# Fitting a minibinder to a thioesterase domain-containing protein

The site on this thioesterase domain-containing protein poses a mixed chemical problem. Its strands expose leucine, isoleucine and tyrosine side chains that invite nonpolar packing, while nearby arginines and aspartates need water or polar partners. A binder has to cover the first group without stranding the second. Here, mutations of a 74-residue minibinder are compared one at a time with the working design, the best variant up to that round. Every structure and every effect on binding is computed rather than measured.

Target sequence: MSTSSFEQLILQCRQNSDFAPLLESIPYARLIGMRCLQLGEDVIFHLPAARDNIGNPTLPALHGGVIAGFMEHAAMLHLLMFMDMPHLPKIIDFSIDYLRAGHFRDTYAQCQVWRQGRRVTNVAISAWQTTRGEPIATARAHFKVDGA

Starting binder: HRTIVHKFKDGGEDFALLVYLDEDTGSILAVDAVTNTDSEFRTESYFDGDGDVIVILTDLDNPDRVITVRVKVN

In silico complex, binder last:
Amino acid sequence: MSTSSFEQLILQCRQNSDFAPLLESIPYARLIGMRCLQLGEDVIFHLPAARDNIGNPTLPALHGGVIAGFMEHAAMLHLLMFMDMPHLPKIIDFSIDYLRAGHFRDTYAQCQVWRQGRRVTNVAISAWQTTRGEPIATARAHFKVDGA
Amino acid sequence: HRTIVHKFKDGGEDFALLVYLDEDTGSILAVDAVTNTDSEFRTESYFDGDGDVIVILTDLDNPDRVITVRVKVN
Repeated sequence: MSTSSFEQLILQCRQNSDFAPLLESIPYARLIGMRCLQLGEDVIFHLPAARDNIGNPTLPALHGGVIAGFMEHAAMLHLLMFMDMPHLPKIIDFSIDYLRAGHFRDTYAQCQVWRQGRRVTNVAISAWQTTRGEPIATARAHFKVDGA
Repeated sequence: HRTIVHKFKDGGEDFALLVYLDEDTGSILAVDAVTNTDSEFRTESYFDGDGDVIVILTDLDNPDRVITVRVKVN
């Protein structure tokens, strides 16, 4: 998808207050079943429980890689939804702390932009299942946001 | 299973209720309450006389705050 076509998709999603088409445009988000819940001016990212995402069938527990991919894409999508920028953000790094096992149930994530410089944006991500105060993982991502 | 997402506002907070129904029995399997704040709620749910789901949310830090929500099942 070209930058101009993708930017038009984002503007359409903002105008319609519906970001489902944006998530559907991203193959990995479709693969894991990623959705979003638009709550006021915030977005909560939602990963419905799906058997294809199980990593440890004994617990059962989600793949750690799926949790990481979910949180990384949540950070990128958050920037696309809320930041007015001329170019797509490019990930510089991503680090994750796994705090608790991700059980076979729905997972939620919320992002916070810690610092927005001209070149680099720092996004913090928290993921939880039952209790927001007891996240299963926290992560940080840095994105290059200057085009050129 | 079948999932119903119901959005509403209460007390300046925005909520999504995710109601999970068994497709065979129609029974309520689970309810998740998600908000854009750090508030946490206990949920109780049951069917009313018209077949809609009634969800009662009790704020865990403020138990006097109780929210009752009717979710249409169709």

In the starting model, binder Val34 rests against target Leu37, Ile44 and Tyr108, and binder Ala16 also meets that leucine. Binder Asp32 forms a salt bridge with target Arg105, while binder Thr35 and Thr37 use their backbones to hydrogen-bond to target Arg132.

## Round 1: A16T

Once A16T is introduced, the predicted interaction with the target weakens sharply. Ala16, on the binder's second strand, sets its methyl group against target Leu37. With threonine there, the binder cannot be placed reliably, so its new contacts are unknown. A branched side chain bearing a hydroxyl may simply need more room than this spot offers. Ala16 stays.

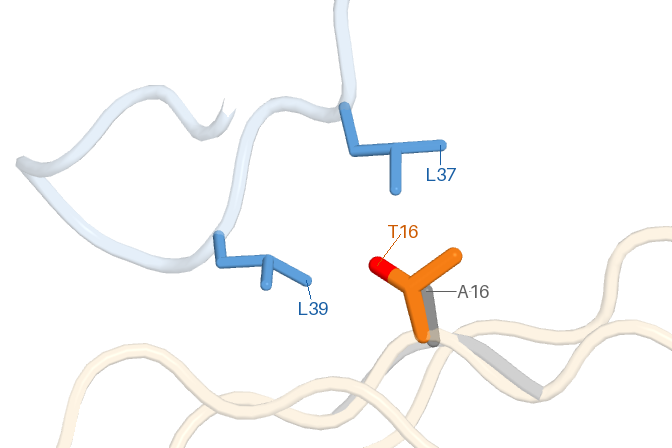
A16T laid onto the earlier pose near target Leu37 and Leu39, with the old side chain gray, the new one orange and target residues blue. Each close-up shows one of several predicted models, with close polar atoms joined by dashes; the text goes by what most predictions agree on, which may be fewer bonds.

## Round 2: L18Y

The L18Y variant's modelled grip on the target is looser than before. Leu18, further along the binder's second strand, only grazes target Leu37, His46, Asp106 and Tyr108. The tyrosine variant has no dependable binding arrangement, which suggests that light contact need not mean space for a large ring. The mutation is dropped.

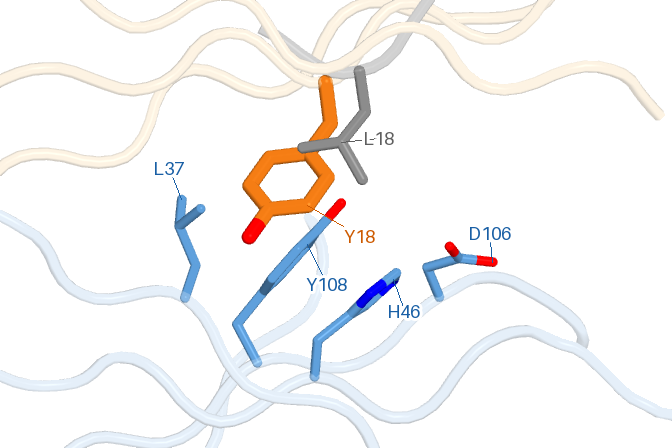
L18Y beside target Leu37, His46, Asp106 and Tyr108.

## Round 3: E40G

Applied to this binder, E40G is predicted to be roughly neutral for binding. Glu40, in a binder loop, lies against target Thr131 and hydrogen-bonds to the backbone of target Gly133. Glycine keeps neither contact, and binder Ala16 also loses its packing against target Leu37. These losses leave the neutral result unexplained, although exposed hydrogen bonds often add little because water competes for them. The working design keeps Glu40.

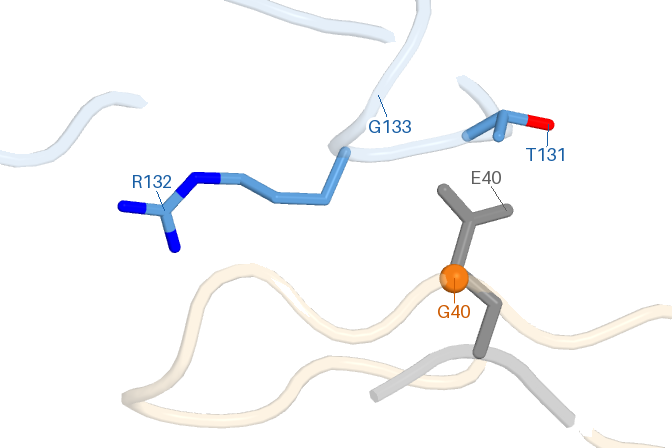
E40G beside target Thr131, Arg132 and Gly133.

## Round 4: V34F

If you make V34F, predicted binding goes down. Val34, on the binder's third strand, nestles among target Leu37, Ile44 and Tyr108. Phenylalanine is also nonpolar, yet it leaves the binder's placement uncertain. Its ring is probably too large for the space that valine fills. Val34 is retained.

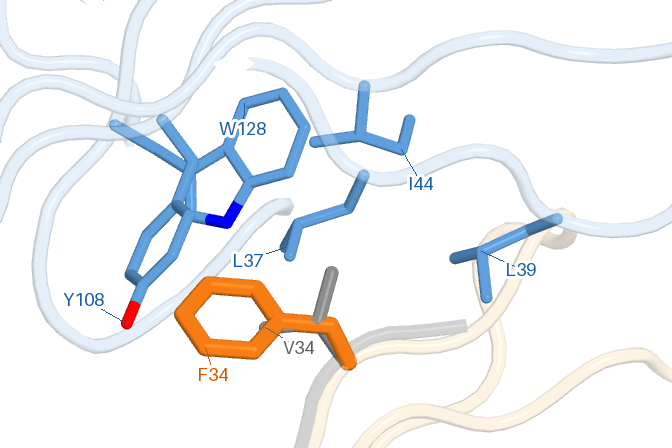
V34F laid onto the earlier pose, with target Leu37, Leu39, Ile44, Tyr108 and Trp128.

## Round 5: D14H

With D14H, the computed interaction benefits. Asp14, on the binder's second strand, contacts target Leu39 and Gly40. Histidine keeps both contacts and adds a hydrogen bond to that glycine's backbone, although binder Asn36 loses its packing and hydrogen bond with target Leu39. A mostly uncharged ring that can still hydrogen-bond plausibly suits this border between a leucine and exposed backbone better than a carboxylate does. D14H enters the working design.

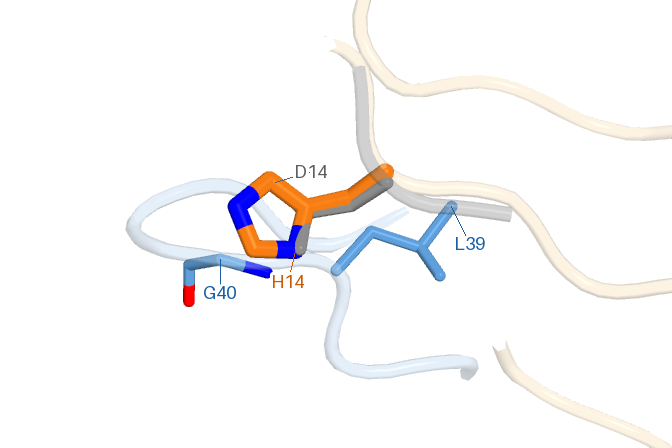
D14H next to target Leu39 and Gly40.

## Round 6: A16M

Once A16M is in place, the modelled interaction weakens greatly. Binder Ala16 fits against target Leu37, whereas methionine yields no trustworthy complex to inspect. A polar, branched replacement and a nonpolar, flexible one have now both fared badly, pointing to size as the likely shared problem. Alanine remains.

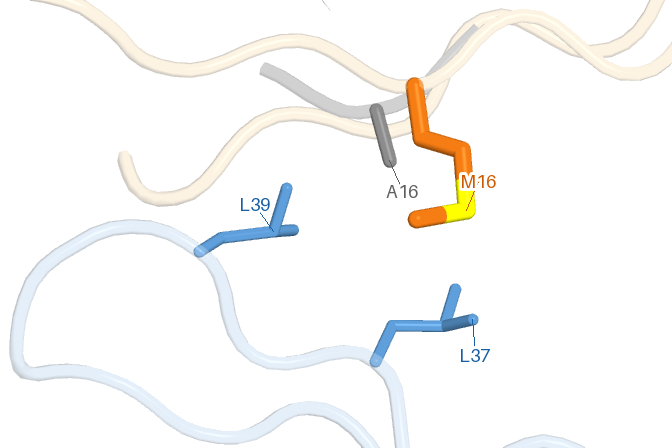
A16M with target Leu37 and Leu39.

## Round 7: H14F

The H14F variant is predicted to hold the target more loosely. Phenylalanine still lies against target Leu39 and Gly40, but its ring cannot make histidine's hydrogen bond to the glycine backbone. Binder Asn36 also loses its contacts with target Asp42, and binder Asp32 its packing against target Tyr108. A ring alone seems insufficient here, and histidine's nitrogens may matter. His14 is kept.

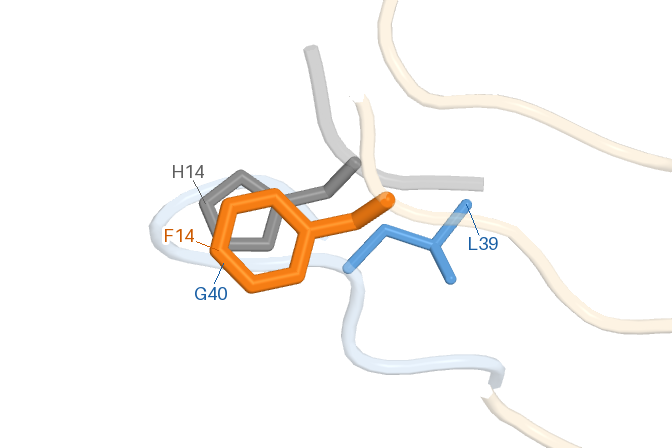
H14F alongside target Leu39 and Gly40.

## Round 8: L18M

L18M is predicted to be detrimental to binding. In the working design, binder Leu18 now leans on target Tyr108. Methionine does too, but the binder shifts. Its Ala16 reaches target Leu39 and its Tyr20 reaches target Trp128 and Thr130, while its Asp32 loses both packing and a hydrogen bond with target Tyr108. The new contacts apparently fail to repay that loss, even though Asp32 also moves away from the like charge of target Asp106. The mutation is set aside.

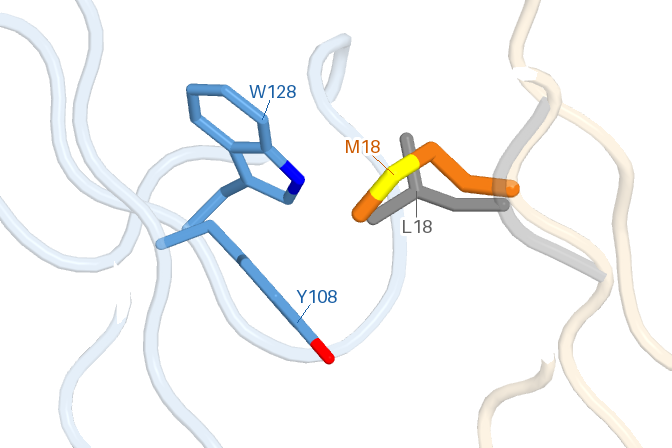
L18M near target Tyr108 and Trp128, with the old binder laid onto the new pose.

## Round 9: T35Q

If you make T35Q, computed binding falls. Thr35, on the binder's third strand, hydrogen-bonds through its backbone to target Arg132, and glutamine preserves that bond. The differences lie nearby: binder Asn36 gains packing against target Leu39 but loses its hydrogen bond to target Asp42, and binder Glu40 stops resting on target Arg132. The longer side chain may unsettle the adjoining binder loop. Thr35 stays.

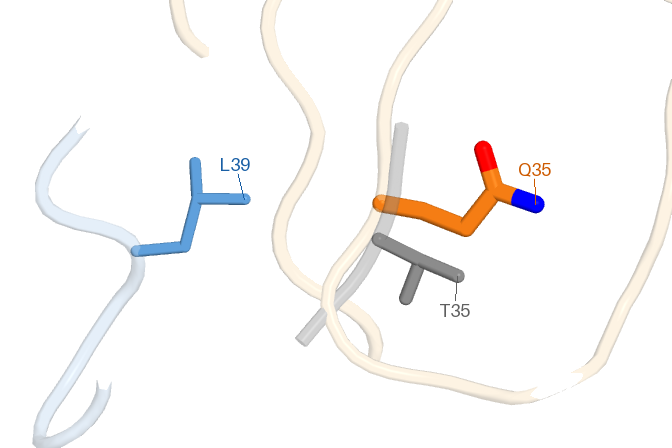
T35Q near target Leu39.

## Round 10: Y20N

The predicted interaction benefits from Y20N. Tyr20, on the binder's second strand, hydrogen-bonds to target Asp106 in the starting model but has no consistent partner by this round. Asparagine just brushes that aspartate, and binder Leu18 gains packing against target His46. Removing a bulky, underused ring may let the strand settle more comfortably. Y20N is carried forward with D14H.

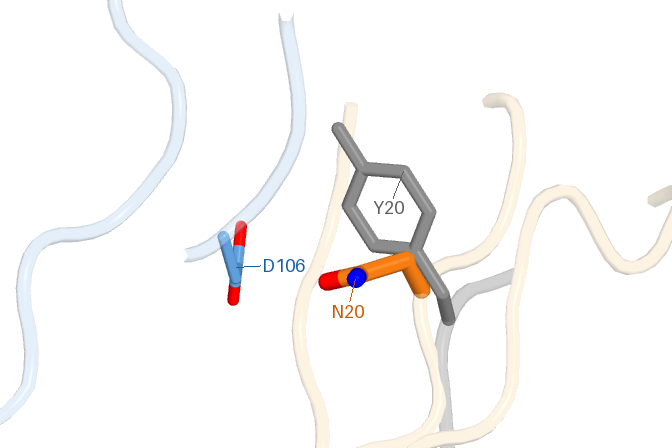
Y20N beside target Asp106.

## Round 11: H1M

Once H1M is introduced, the computed interaction strengthens. His1, at the binder's amino terminus, makes only glancing contact with target Ala49. Methionine touches target Ala49 and Asp106 just as lightly, and a salt bridge between binder Asp38 and target Arg132 disappears. The contacts do not account for the gain. H1M joins the working design.

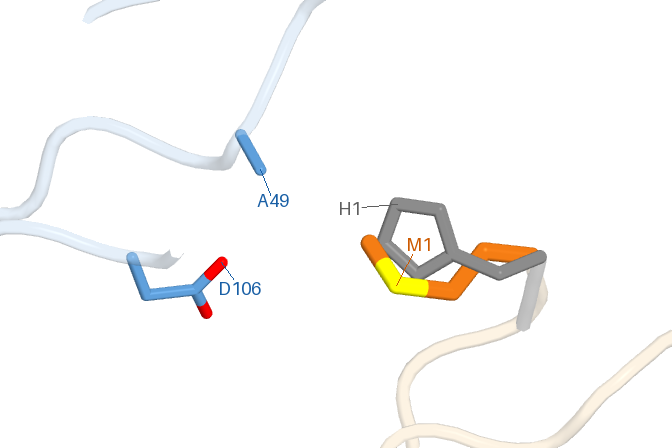
H1M with target Ala49 and Asp106.

## Round 12: L18H

The L18H variant's predicted grip is far looser than before. Binder Leu18 sits against target His46 and Tyr108, while histidine sits against target Leu37 and Tyr108. That exchange of partners hardly explains so large a drop. One possibility is that the flat, polar ring fits poorly and is partly shielded from water without gaining a hydrogen bond. The working design is unchanged.

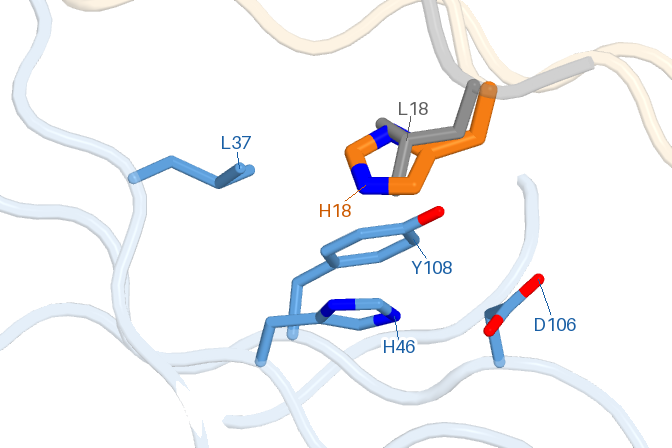
L18H among target Leu37, His46, Asp106 and Tyr108.

## Round 13: T35W

Applied to the working design, T35W is predicted to harm binding. Tryptophan keeps the backbone hydrogen bond to target Arg132 and adds packing against it, and binder Leu18 gains contact with target Leu37. However, binder Val34 parts from that leucine, and binder Glu40 no longer packs against target Thr131 and Arg132. The large ring appears to win its contact at its neighbours' expense. Threonine is retained.

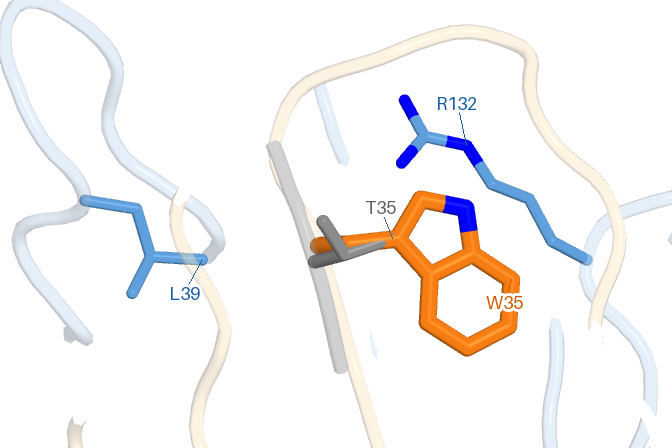
T35W with target Leu39 and Arg132.

## Round 14: V34L

If you make V34L, modelled binding goes down. Leucine keeps valine's contacts with target Ile44 and Tyr108 but trades target Leu37 for Trp128. Binder Asn36 loses its hydrogen bond to target Asp42, and binder Glu40 its packing against target Thr131 and Arg132. Together with V34F, this suggests a fit so close that one extra carbon and a different branch point disturb it. Val34 stays.

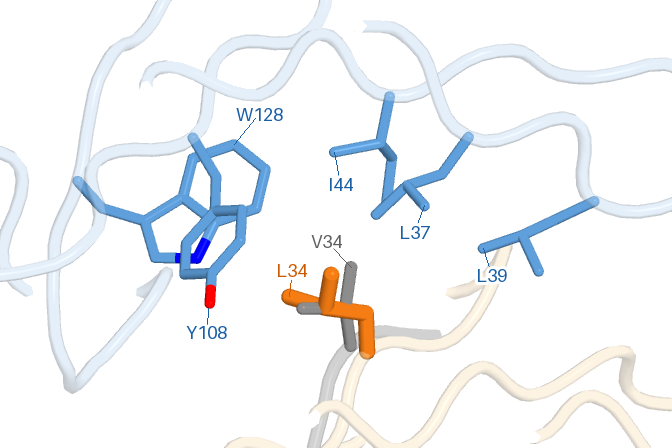
V34L among target Leu37, Leu39, Ile44, Tyr108 and Trp128.

## Round 15: L18V

The interaction between the target and the L18V variant is expected to benefit. Where leucine contacts target His46 and Tyr108, valine keeps only the tyrosine. Elsewhere, binder Met1 now settles against target Ala49, and binder Val5 against target Leu37. Valine is well suited to strands and smaller than every other residue tried here, so it may allow the surrounding surfaces to meet more closely. L18V is adopted.

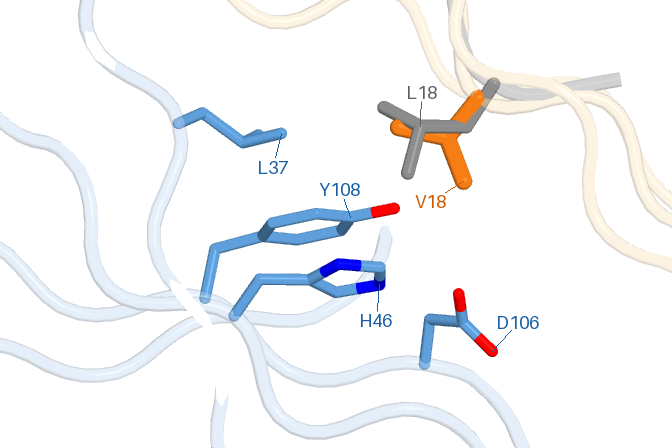
L18V with target Leu37, His46, Asp106 and Tyr108.

## Round 16: D32T

Once D32T is made, the predicted interaction weakens. Asp32, on the binder's third strand, pairs with the positive charge of target Arg105 and both touches and hydrogen-bonds to target Tyr108, despite lying near negatively charged target Asp106. Threonine removes that repulsion and still touches the tyrosine, but loses the hydrogen bond to it and replaces the salt bridge with an ordinary hydrogen bond. Hydrogen bonds from binder Asn36 to target Asp42 and from binder Glu40 to the backbone of target Arg132 also go. The charge seems to be worth its cost, and Asp32 remains.

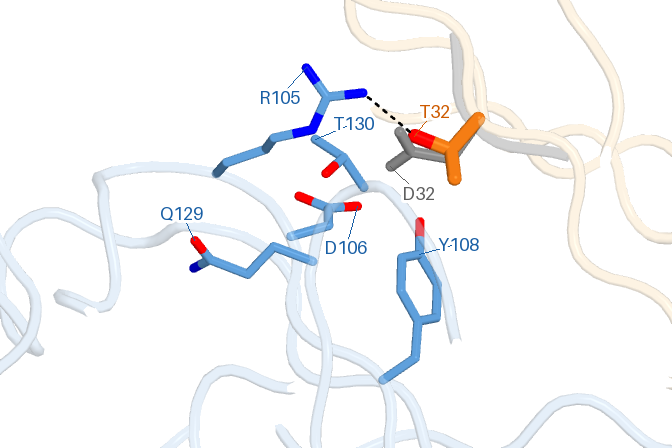
D32T near target Arg105, Asp106, Tyr108, Gln129 and Thr130.

## Round 17: T37G

The T37G variant's computed grip is about as tight as before. Thr37, in the binder loop after the third strand, hydrogen-bonds to target Arg132 through its backbone, and glycine does the same. Binder Asn36 gains a hydrogen bond to the backbone of target Leu39. The threonine side chain appears to contribute little, but with no clear gain from removing it, Thr37 stays.

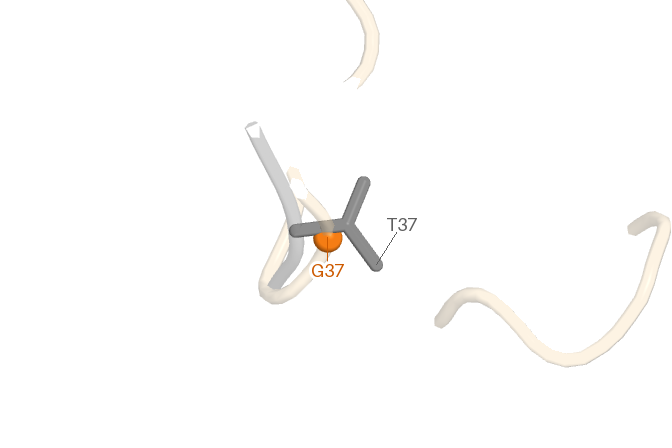
T37G, with no target residue close enough to be drawn.

## Round 18: V5I

V5I is predicted to be essentially neutral for binding. Val5, on the binder's first strand, rests against target Leu37, and isoleucine makes the same contact. Both are nonpolar and branch next to the backbone, so the extra carbon is probably accommodated without adding useful packing. Val5 is kept.

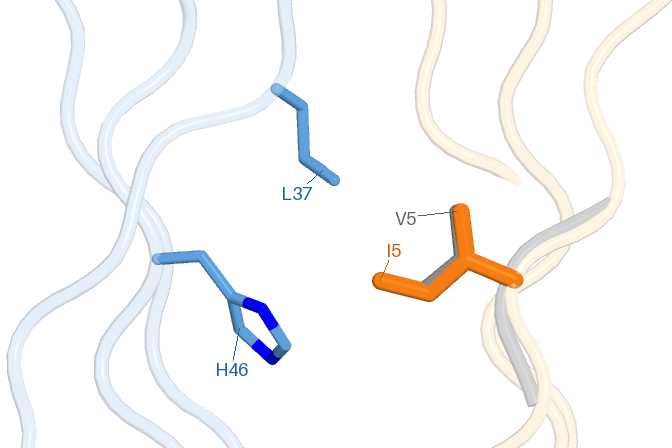
V5I beside target Leu37 and His46.

## Round 19: E40W

If you make E40W, predicted binding declines. Binder Glu40 lies against target Thr131 and Arg132 and hydrogen-bonds to the backbone of target Arg132 and Gly133. Tryptophan merely skims the threonine. Since glycine is tolerated here, albeit in an earlier working design, awkward bulk may matter more than the missing glutamate contacts. Glu40 remains.

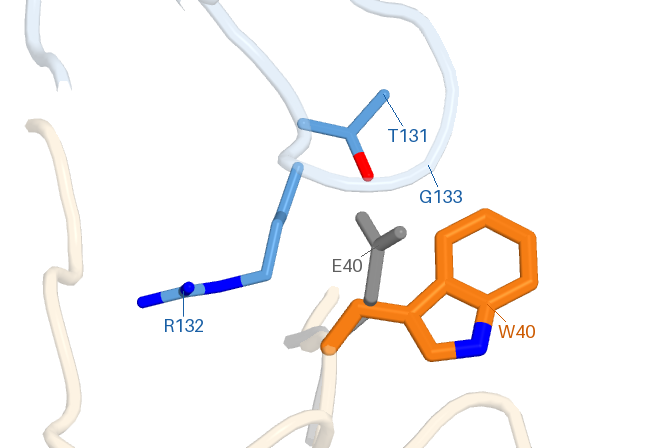
E40W beside target Thr131, Arg132 and Gly133.

## The resulting design

The best design of the series carries H1M+D14H+L18V+Y20N. It is predicted to bind far better than the starting binder, and its interface is modelled with confidence.

Final binder: MRTIVHKFKDGGEHFALVVNLDEDTGSILAVDAVTNTDSEFRTESYFDGDGDVIVILTDLDNPDRVITVRVKVN

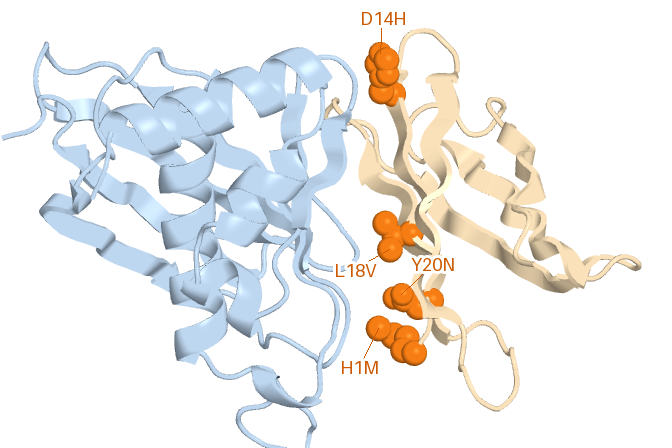
The whole final complex, with the target pale blue, the binder pale orange and side chains that differ from the start as orange spheres.

In this model, binder Asn20 hydrogen-bonds to target Asp106, and binder Asp38 again forms a salt bridge with target Arg132. Binder His14 still contacts target Leu39 and Gly40 but lacks its earlier hydrogen bond, so that bond is at best a tentative explanation of its value.

## What this target wants from a binder

The predictions favor compact nonpolar side chains over target Leu37, Ile44 and Tyr108: alanine at binder position 16 and valine at 18 and 34. Every larger residue tried at these positions fares worse, most severely threonine or methionine at 16 and histidine at 18. Binder position 5 is more forgiving and accepts valine or isoleucine.

Around that centre, they favor polar partners: aspartate at binder position 32 for target Arg105 and Tyr108, asparagine over tyrosine at 20, and histidine over aspartate or phenylalanine at 14. Methionine is preferred to histidine at binder position 1, for unclear reasons. Binder Lys7 and Asn36 hydrogen-bond to the target's Gln38 backbone and Asp42, respectively, though no mutation tests either directly.

Target Arg132 is held partly by the binder's backbone, and added bulk nearby is disfavored. Threonine does better than glutamine or tryptophan at binder position 35, and tryptophan is best avoided at 40, while glycine is tolerated at 37 or 40. Across the site, the predictions favor side chains that leave their neighbours room to pack and hydrogen-bond.